# Fitting a nanobody to a DUF4160 protein

How does a binder grip a surface where oily side chains sit among charged ones? Covering a methionine or a leucine usually pays, but stripping water from the arginine or glutamate next door has a cost. That was the problem posed by this site, a stretch of helix, strand and loop on a DUF4160 domain-containing protein from Methylobacterium.

Here is the target: MCPGGDPRVPTIQRFDGFKACLYADDETSPHVQVLSAEWEAKIRLDDLTVMVGEIDRRALEVFRRWASEPGTARMLRERWSALNERG

And here is the starting nanobody: QVQLQESGGGLVQPGGSLRLSCAASGDVSNIRLMGWYRQSPGKQRELVATILSSGGTYHVYSVKGRFTISRENAKNAWYLQMNSLKPEDTGVYYCHALTLRGEESWGQGTQVTVSS

Computed backbone of the complex, before any changes:
Amino acid sequence: MCPGGDPRVPTIQRFDGFKACLYADDETSPHVQVLSAEWEAKIRLDDLTVMVGEIDRRALEVFRRWASEPGTARMLRERWSALNERG
Amino acid sequence: QVQLQESGGGLVQPGGSLRLSCAASGDVSNIRLMGWYRQSPGKQRELVATILSSGGTYHVYSVKGRFTISRENAKNAWYLQMNSLKPEDTGVYYCHALTLRGEESWGQGTQVTVSS
């Protein structure tokens, strides 16, 4: 389940054992939420570092590889901008 | 406000193909990205594919190589070509639009059932 418990916040990508979500929140730095049954974290889009929370080392490697793909990076940036940047 | 209407769902055998269509109306000039999501019983809605107003596309790993999102610029419409369908692709498919101001619009959903 994506953060906030809201069923209307969809999963953007499902991985083995965790998933990625992107939604509007109070944070100013562009980021993606990642979560599993055991942990959750916010990962900064600019440099793919952990901003908040904990994430398994292997999952972070998988996430970084995915988020670095040019099509993925562009999609994440555009989604963040639309949801969190006004105008 | 943007209004979305899906069409093209149905019942198909494994290995078959379907083409979903989404028509957008209303304040369509501000749409920044367009997409398709799906929801299987008991699961959260999940992204399938998205296309940016600039033309860039993204497909989730489970459909890459089998599904293709496309857009018809002149008609405010986008499509999902679904090939090599599998039972696990069964679900309700929703088209989705996200505007420059962060407003999300969803269609009512169209059922896709892949079964022998």

All the structures and effects I describe came from a model, so take them as plausible but untested predictions. Numbering runs sequentially along each chain, with no antibody scheme. Each trial altered the best design so far, the working design, and was compared with it.

## Trial 1: Leu98 to Gly

We begin in the nanobody's CDR3, where Leu98 rested against target Ala82 and Leu83. Changing it to glycine was predicted to weaken binding greatly. The model found no reliable placement for the variant, probably because glycine both removed a nonpolar contact and loosened the loop.

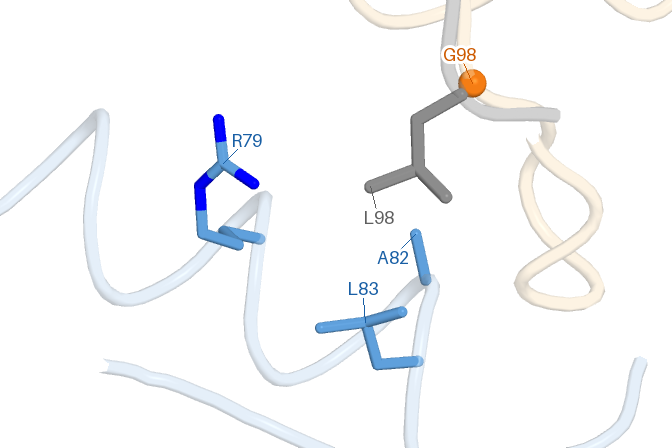
Leu98 to Gly, overlaid on the earlier pose, with the old side chain gray, the new residue orange, and target Arg79, Ala82 and Leu83 blue. Dashes in these pictures mark polar contacts in a single prediction; a bond that most other predictions lack is treated as absent in the text.

## Trial 2: Thr99 to Met

Next door, Thr99 only grazed target Ala82. Methionine was expected to help, and it entered the working design. It too merely brushed Ala82. Elsewhere, binder Leu52 met target Met75, while binder Arg32 let go of target Glu78 and Ser81. These contacts offer no clear explanation for the gain.

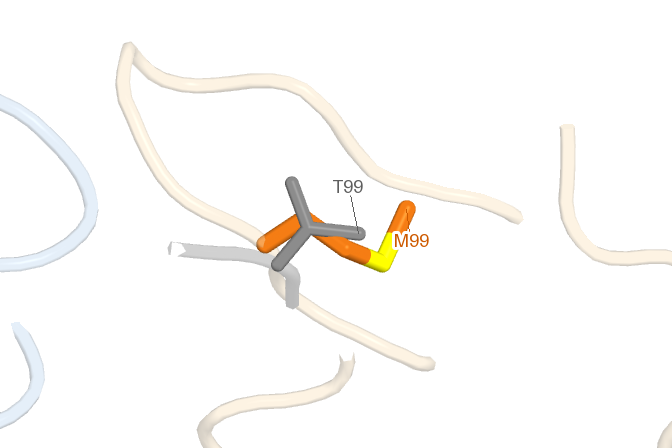
Thr99 to Met, with no target residue near enough to draw.

## Trial 3: Gly56 to Glu

Gly56, in CDR2, had no lasting contact with the target. Glutamate here was predicted to strengthen binding and was carried forward. It lay against target Arg74 and formed a salt bridge with it. That pairing presumably outweighed the contacts lost between binder Leu52 and target Glu78, and between binder Tyr58 and target Gln13.

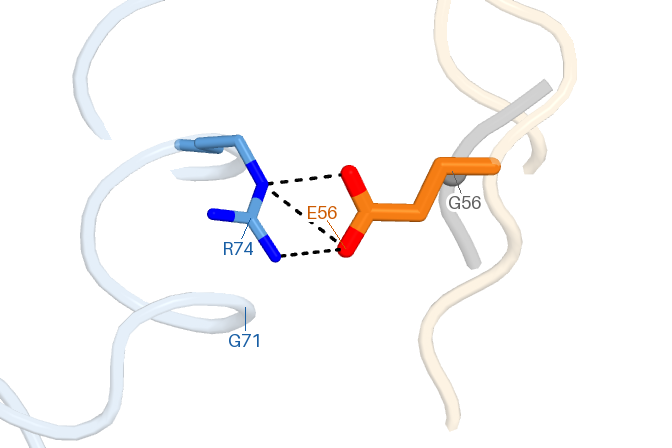
Gly56 to Glu, with target Gly71 and Arg74.

## Trial 4: Tyr58 to Glu and Gly102 to Glu

In CDR2, Tyr58 hydrogen-bonded to target Trp66 and leaned on Thr72 and Met75. In CDR3, Gly102 bonded backbone to backbone with target Ala82 and Leu83. Glutamate at both positions was strongly disfavored by the calculation. Glu58 touched only target Gly71, and Glu102 traded the backbone bonds for contact with target Ala24 and Leu83. Either substitution could have done the damage.

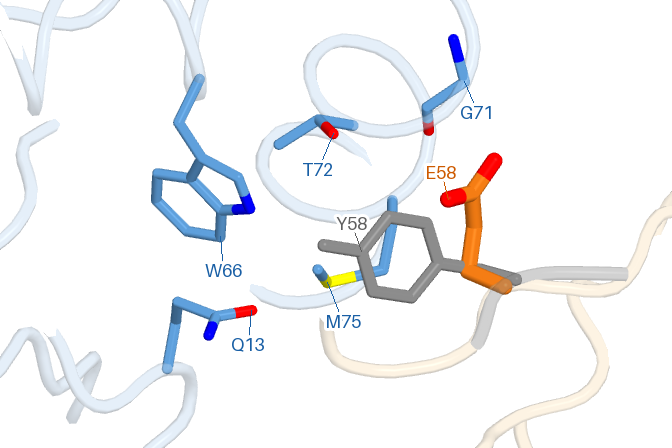
Tyr58 to Glu, with target Trp66, Gly71, Thr72 and Met75.

## Trial 5: Thr50 to Lys and Arg101 to Leu

Thr50 of CDR2 lightly touched target Met75 and Arg79, while Arg101 of CDR3 had a backbone bond to target Ala82 and lay against Glu85. With lysine and leucine in their places, the nanobody was far less likely to bind, by the model. No dependable pose emerged. A positive charge near Arg79 is one suspect, but neither substitution was tried alone.

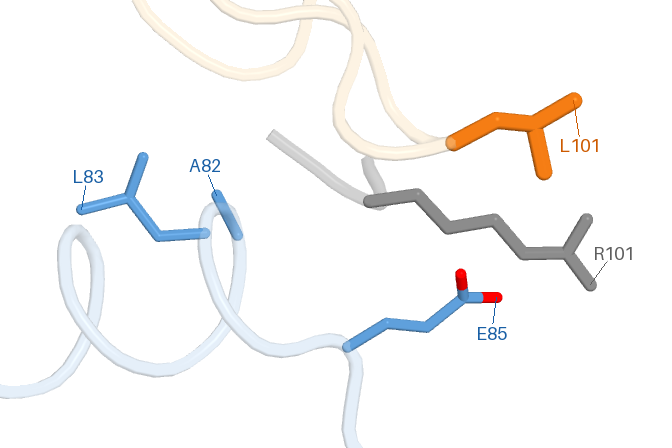
Arg101 to Leu, overlaid on the earlier pose, with target Ala82, Leu83 and Glu85.

## Trial 6: Leu33 to Phe

Leu33, in CDR1, sat against Glu78 and Arg79 on the target helix. Phenylalanine was expected to hurt, so leucine stayed. The ring touched the same residues, leaving the reason unclear.

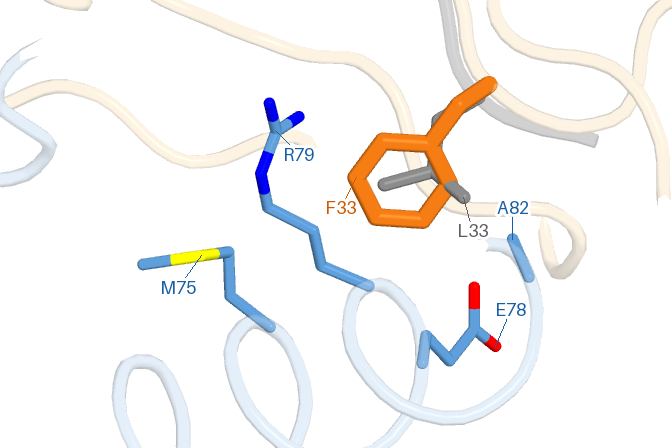
Leu33 to Phe, with target Met75, Glu78, Arg79 and Ala82.

## Trial 7: Ser53 to Gly and Tyr58 to Asn

Back in CDR2, Ser53 hydrogen-bonded to target Glu78 through both backbone and side chain, and Tyr58 still engaged target Trp66, Thr72 and Met75. Shrinking both was predicted to weaken binding sharply, and the complex could not be modelled with confidence. Losing the serine hydroxyl, the aromatic ring or both may have unseated the loop.

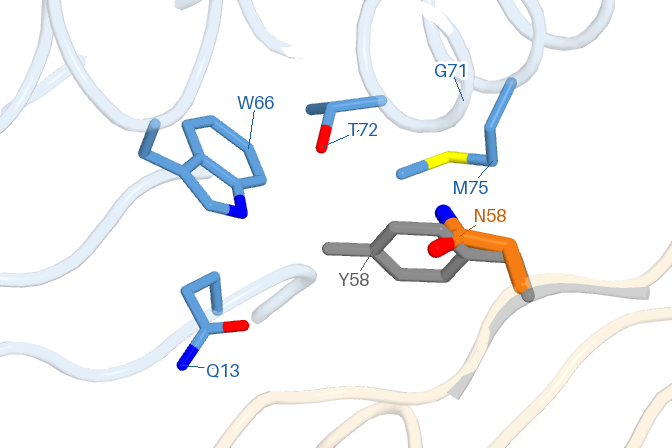
Tyr58 to Asn, overlaid on the earlier pose, with target Trp66, Thr72 and Met75.

## Trial 8: Leu33 to Phe and Leu98 to Met

These leucines both faced the target helix, Leu33 at Glu78 and Arg79, and Leu98 at Ala82 and Leu83. The paired substitutions were favored by the calculation, and both joined the working design. Met98 kept leucine's partners, while Phe33 extended its reach to target Ala82. Binder Leu47 gained target Met75, though binder Gly102 lost its backbone bond to Leu83.

Remember that phenylalanine alone had been disfavored, so adding Met98 made the difference. Perhaps the flexible, unbranched methionine let the ring settle. It was never tried without Phe33.

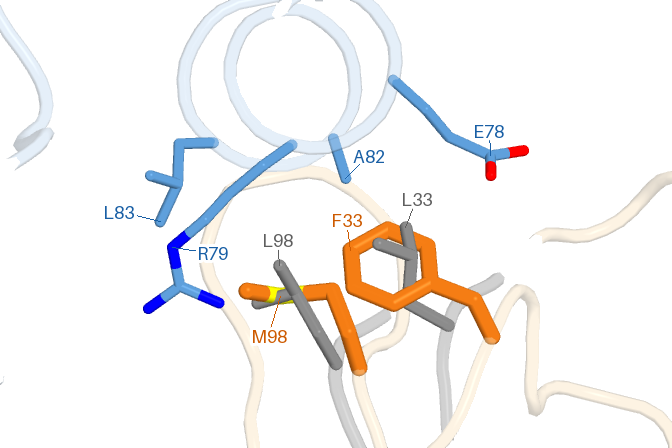
Leu33 to Phe and Leu98 to Met, with target Glu78, Arg79, Ala82 and Leu83.

## Trial 9: Leu100 to Tyr

Leu100, in CDR3, scarcely reached target Ala82. Tyrosine left predicted binding about the same and was not kept. It found no steady partner, although binder Arg32 came against Ala82. This side chain probably contributed little to the interface.

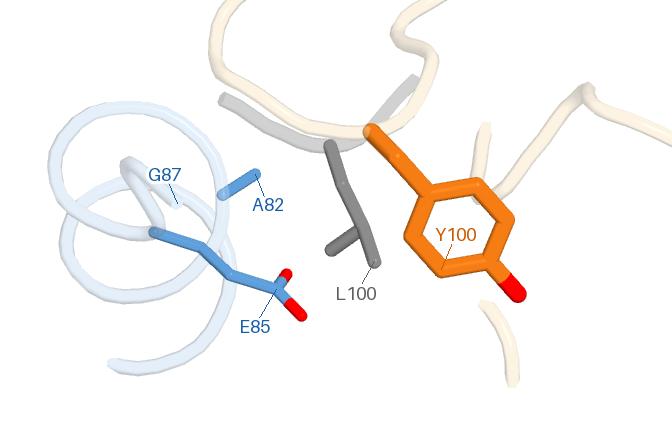
Leu100 to Tyr, with target Ala82, Glu85 and Gly87.

## Trial 10: Leu100 to Ile

The same leucine, with its glancing touch on target Ala82, next became isoleucine. The calculation was essentially indifferent, and leucine remained. Ile100 made no lasting contact. Binder Arg32 engaged target Glu78, Ser81 and Ala82, possibly offsetting losses that included the backbone bonds from binder Arg101 and Gly102 to Ala82.

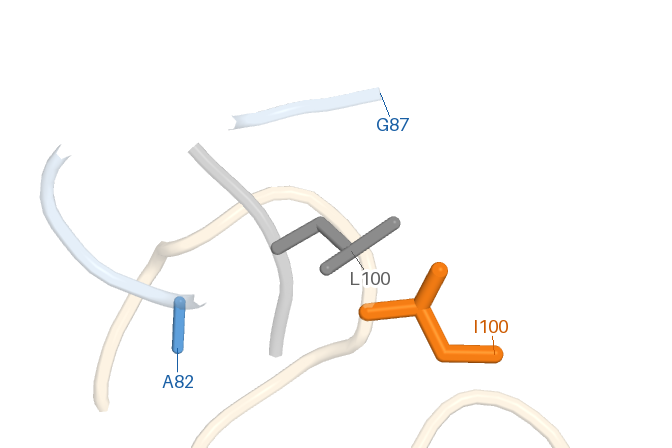
Leu100 to Ile, with target Ala82 and Gly87.

## Trial 11: Phe33 to Tyr and Leu52 to Trp

Phe33 covered target Glu78, Arg79 and Ala82, and Leu52 of CDR2 rested on target Arg74 and Met75. Enlarging both was expected to hurt badly. Trp52 spread onto Glu78, but Tyr33 hardly met the helix. Binder Ser53 lost its bonds to Glu78, and binder Arg101 its bond to Ala82. That suggests crowding, though we cannot say from which ring.

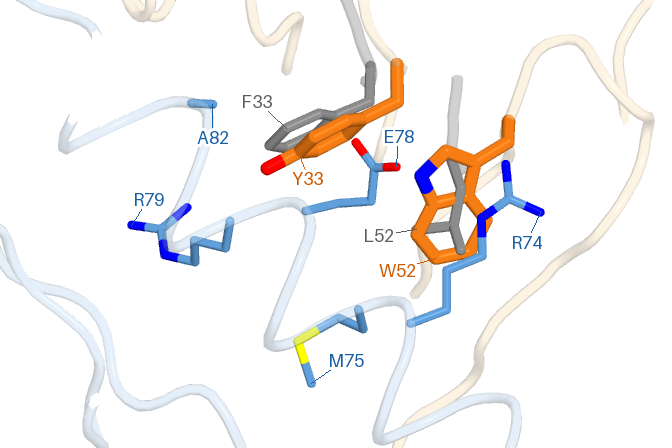
Phe33 to Tyr and Leu52 to Trp, with target Arg74, Met75, Glu78, Arg79 and Ala82.

## Trial 12: Val28 to Ile and Leu100 to Tyr

Val28 of CDR1 had no regular partner, and Leu100 just skimmed target Ala82. Isoleucine and tyrosine were predicted to make little difference, and neither was retained. Contacts shifted elsewhere, but neither new side chain held onto the target, as one might expect at the fringe of an interface.

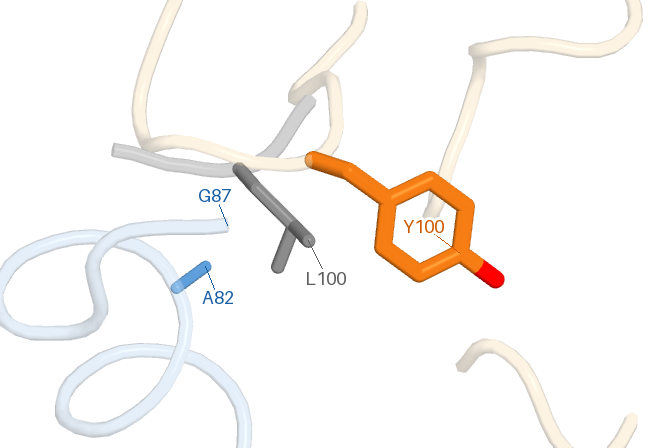
Leu100 to Tyr, with target Ala82 and Gly87.

## Trial 13: Leu52 to Gln

Here Leu52, lying on target Arg74 and Met75, became a polar residue of similar size. The model made this variant much less likely to bind. Gln52 left both partners for target Glu78. Binder Phe33 came off target Ala82, binder Leu47 came off Met75, and binder Ser53 lost its backbone bond to Glu78. A salt bridge from binder Arg32 to Glu78 did not compensate. The amide was probably a poor cover for methionine and the hydrocarbon stem of arginine.

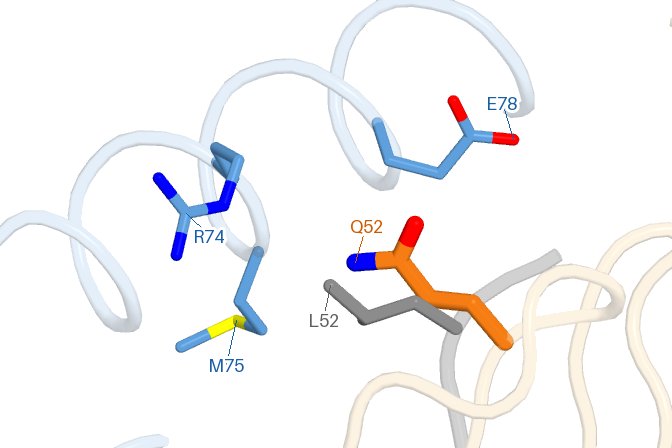
Leu52 to Gln, with target Arg74, Met75 and Glu78.

## Trial 14: Leu100 to His

Leu100, still at the edge of target Ala82, was changed to histidine. This was expected neither to help nor to hurt, and the working design stood. His100 only brushed target Glu85, again suggesting a position with little to grip.

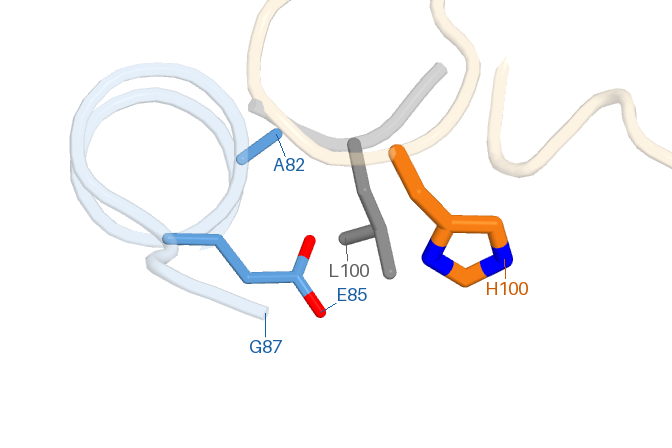
Leu100 to His, with target Ala82, Glu85 and Gly87.

## Trial 15: Phe33 to His and Leu52 to Met

Between them, Phe33 and Leu52 touched target Arg74, Met75, Glu78, Arg79 and Ala82. Histidine and methionine in their places were heavily disfavored by the calculation, which gave no trustworthy pose. A more polar ring, a floppier chain or both may have spoiled the fit along the helix.

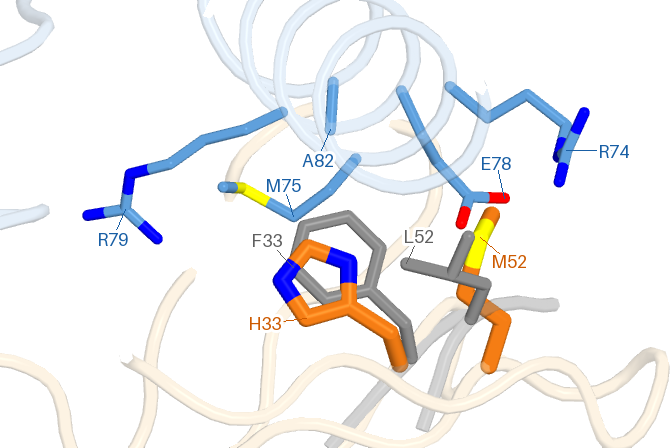
Phe33 to His and Leu52 to Met, overlaid on the earlier pose, with target Arg74, Met75, Glu78, Arg79 and Ala82.

## Trial 16: Tyr58 to Thr

Tyr58 now lay across target Gly71, Thr72 and Met75 while hydrogen-bonding to Trp66. Threonine was predicted to weaken binding severely, and no convincing complex appeared. This time the tyrosine had changed alone. Threonine has a hydroxyl too, but presumably could not supply the ring's reach or flat surface, which glutamate and asparagine had also lacked.

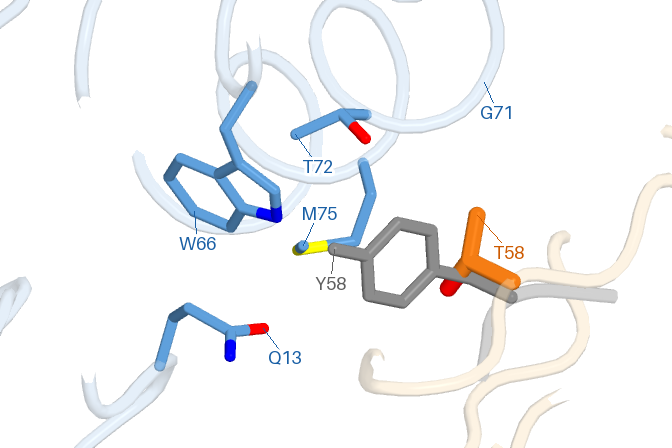
Tyr58 to Thr, overlaid on the earlier pose, with target Trp66, Gly71, Thr72 and Met75.

## Trial 17: Glu104 to Tyr

Glu104, in CDR3, formed a salt bridge with target Arg79. Tyrosine was expected to hurt and was set aside. It turned to target Arg8, lying against it and making a hydrogen bond, which apparently did not repay the lost charge pair.

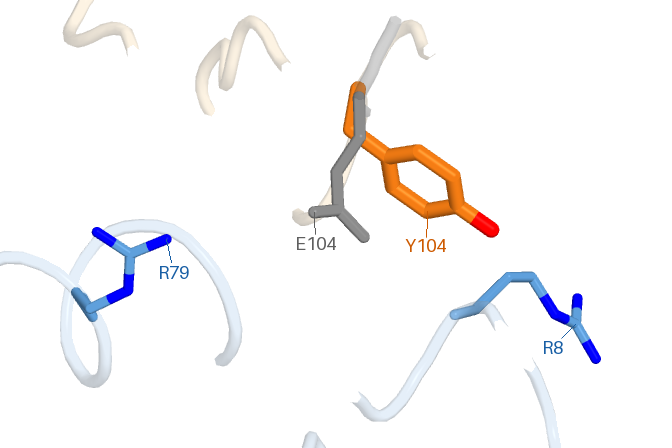
Glu104 to Tyr, with target Arg8 and Arg79.

## What this target wants from a binder

The best design came from trial 8 and carried Leu33 to Phe, Gly56 to Glu, Leu98 to Met and Thr99 to Met. By the model, it was far more likely to bind than the starting nanobody, and its interface was confidently predicted.

Here is its sequence: QVQLQESGGGLVQPGGSLRLSCAASGDVSNIRFMGWYRQSPGKQRELVATILSSGETYHVYSVKGRFTISRENAKNAWYLQMNSLKPEDTGVYYCHAMMLRGEESWGQGTQVTVSS

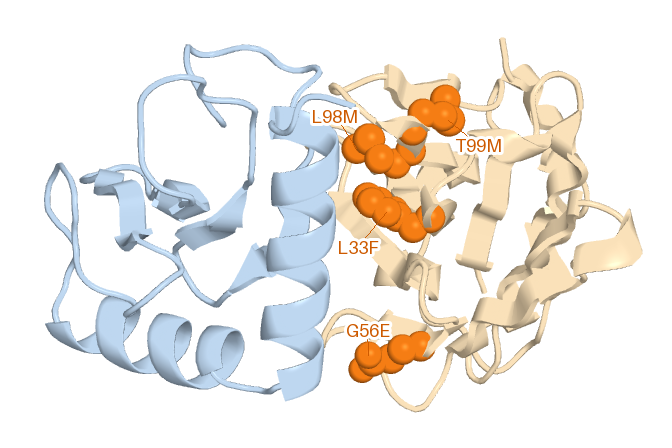
The final complex, with the target pale blue, the binder pale orange, and side chains that differ from the start as orange spheres.

So what should you take away? The predictions favored well-fitted, largely nonpolar cover along the target helix. That meant tyrosine at binder position 58, reaching target Trp66 and Met75, leucine at 52 over target Arg74 and Met75, and phenylalanine at 33 when accompanied by methionine at 98. Methionine was also preferred at 99, for no evident reason. Around that core, they favored glutamates at 56 and 104, paired with target Arg74 and Arg79.

The modelled interface also included hydrogen bonds from binder Ser53 to target Glu78 and from the backbone of binder Arg101 and Gly102 to target Ala82. The framework joined in, with Arg45 and Leu47 bonding to the backbone of target Thr11, Glu46 pairing with target Arg14, and Tyr37 and Tyr61 adding contacts, though none of these framework residues was varied.

The calculation disfavored glycine at binder position 98, polar glutamine at 52, losing the ring at 58 or the charge at 104, and enlarging 33 and 52 together. It was indifferent to everything tried at position 100.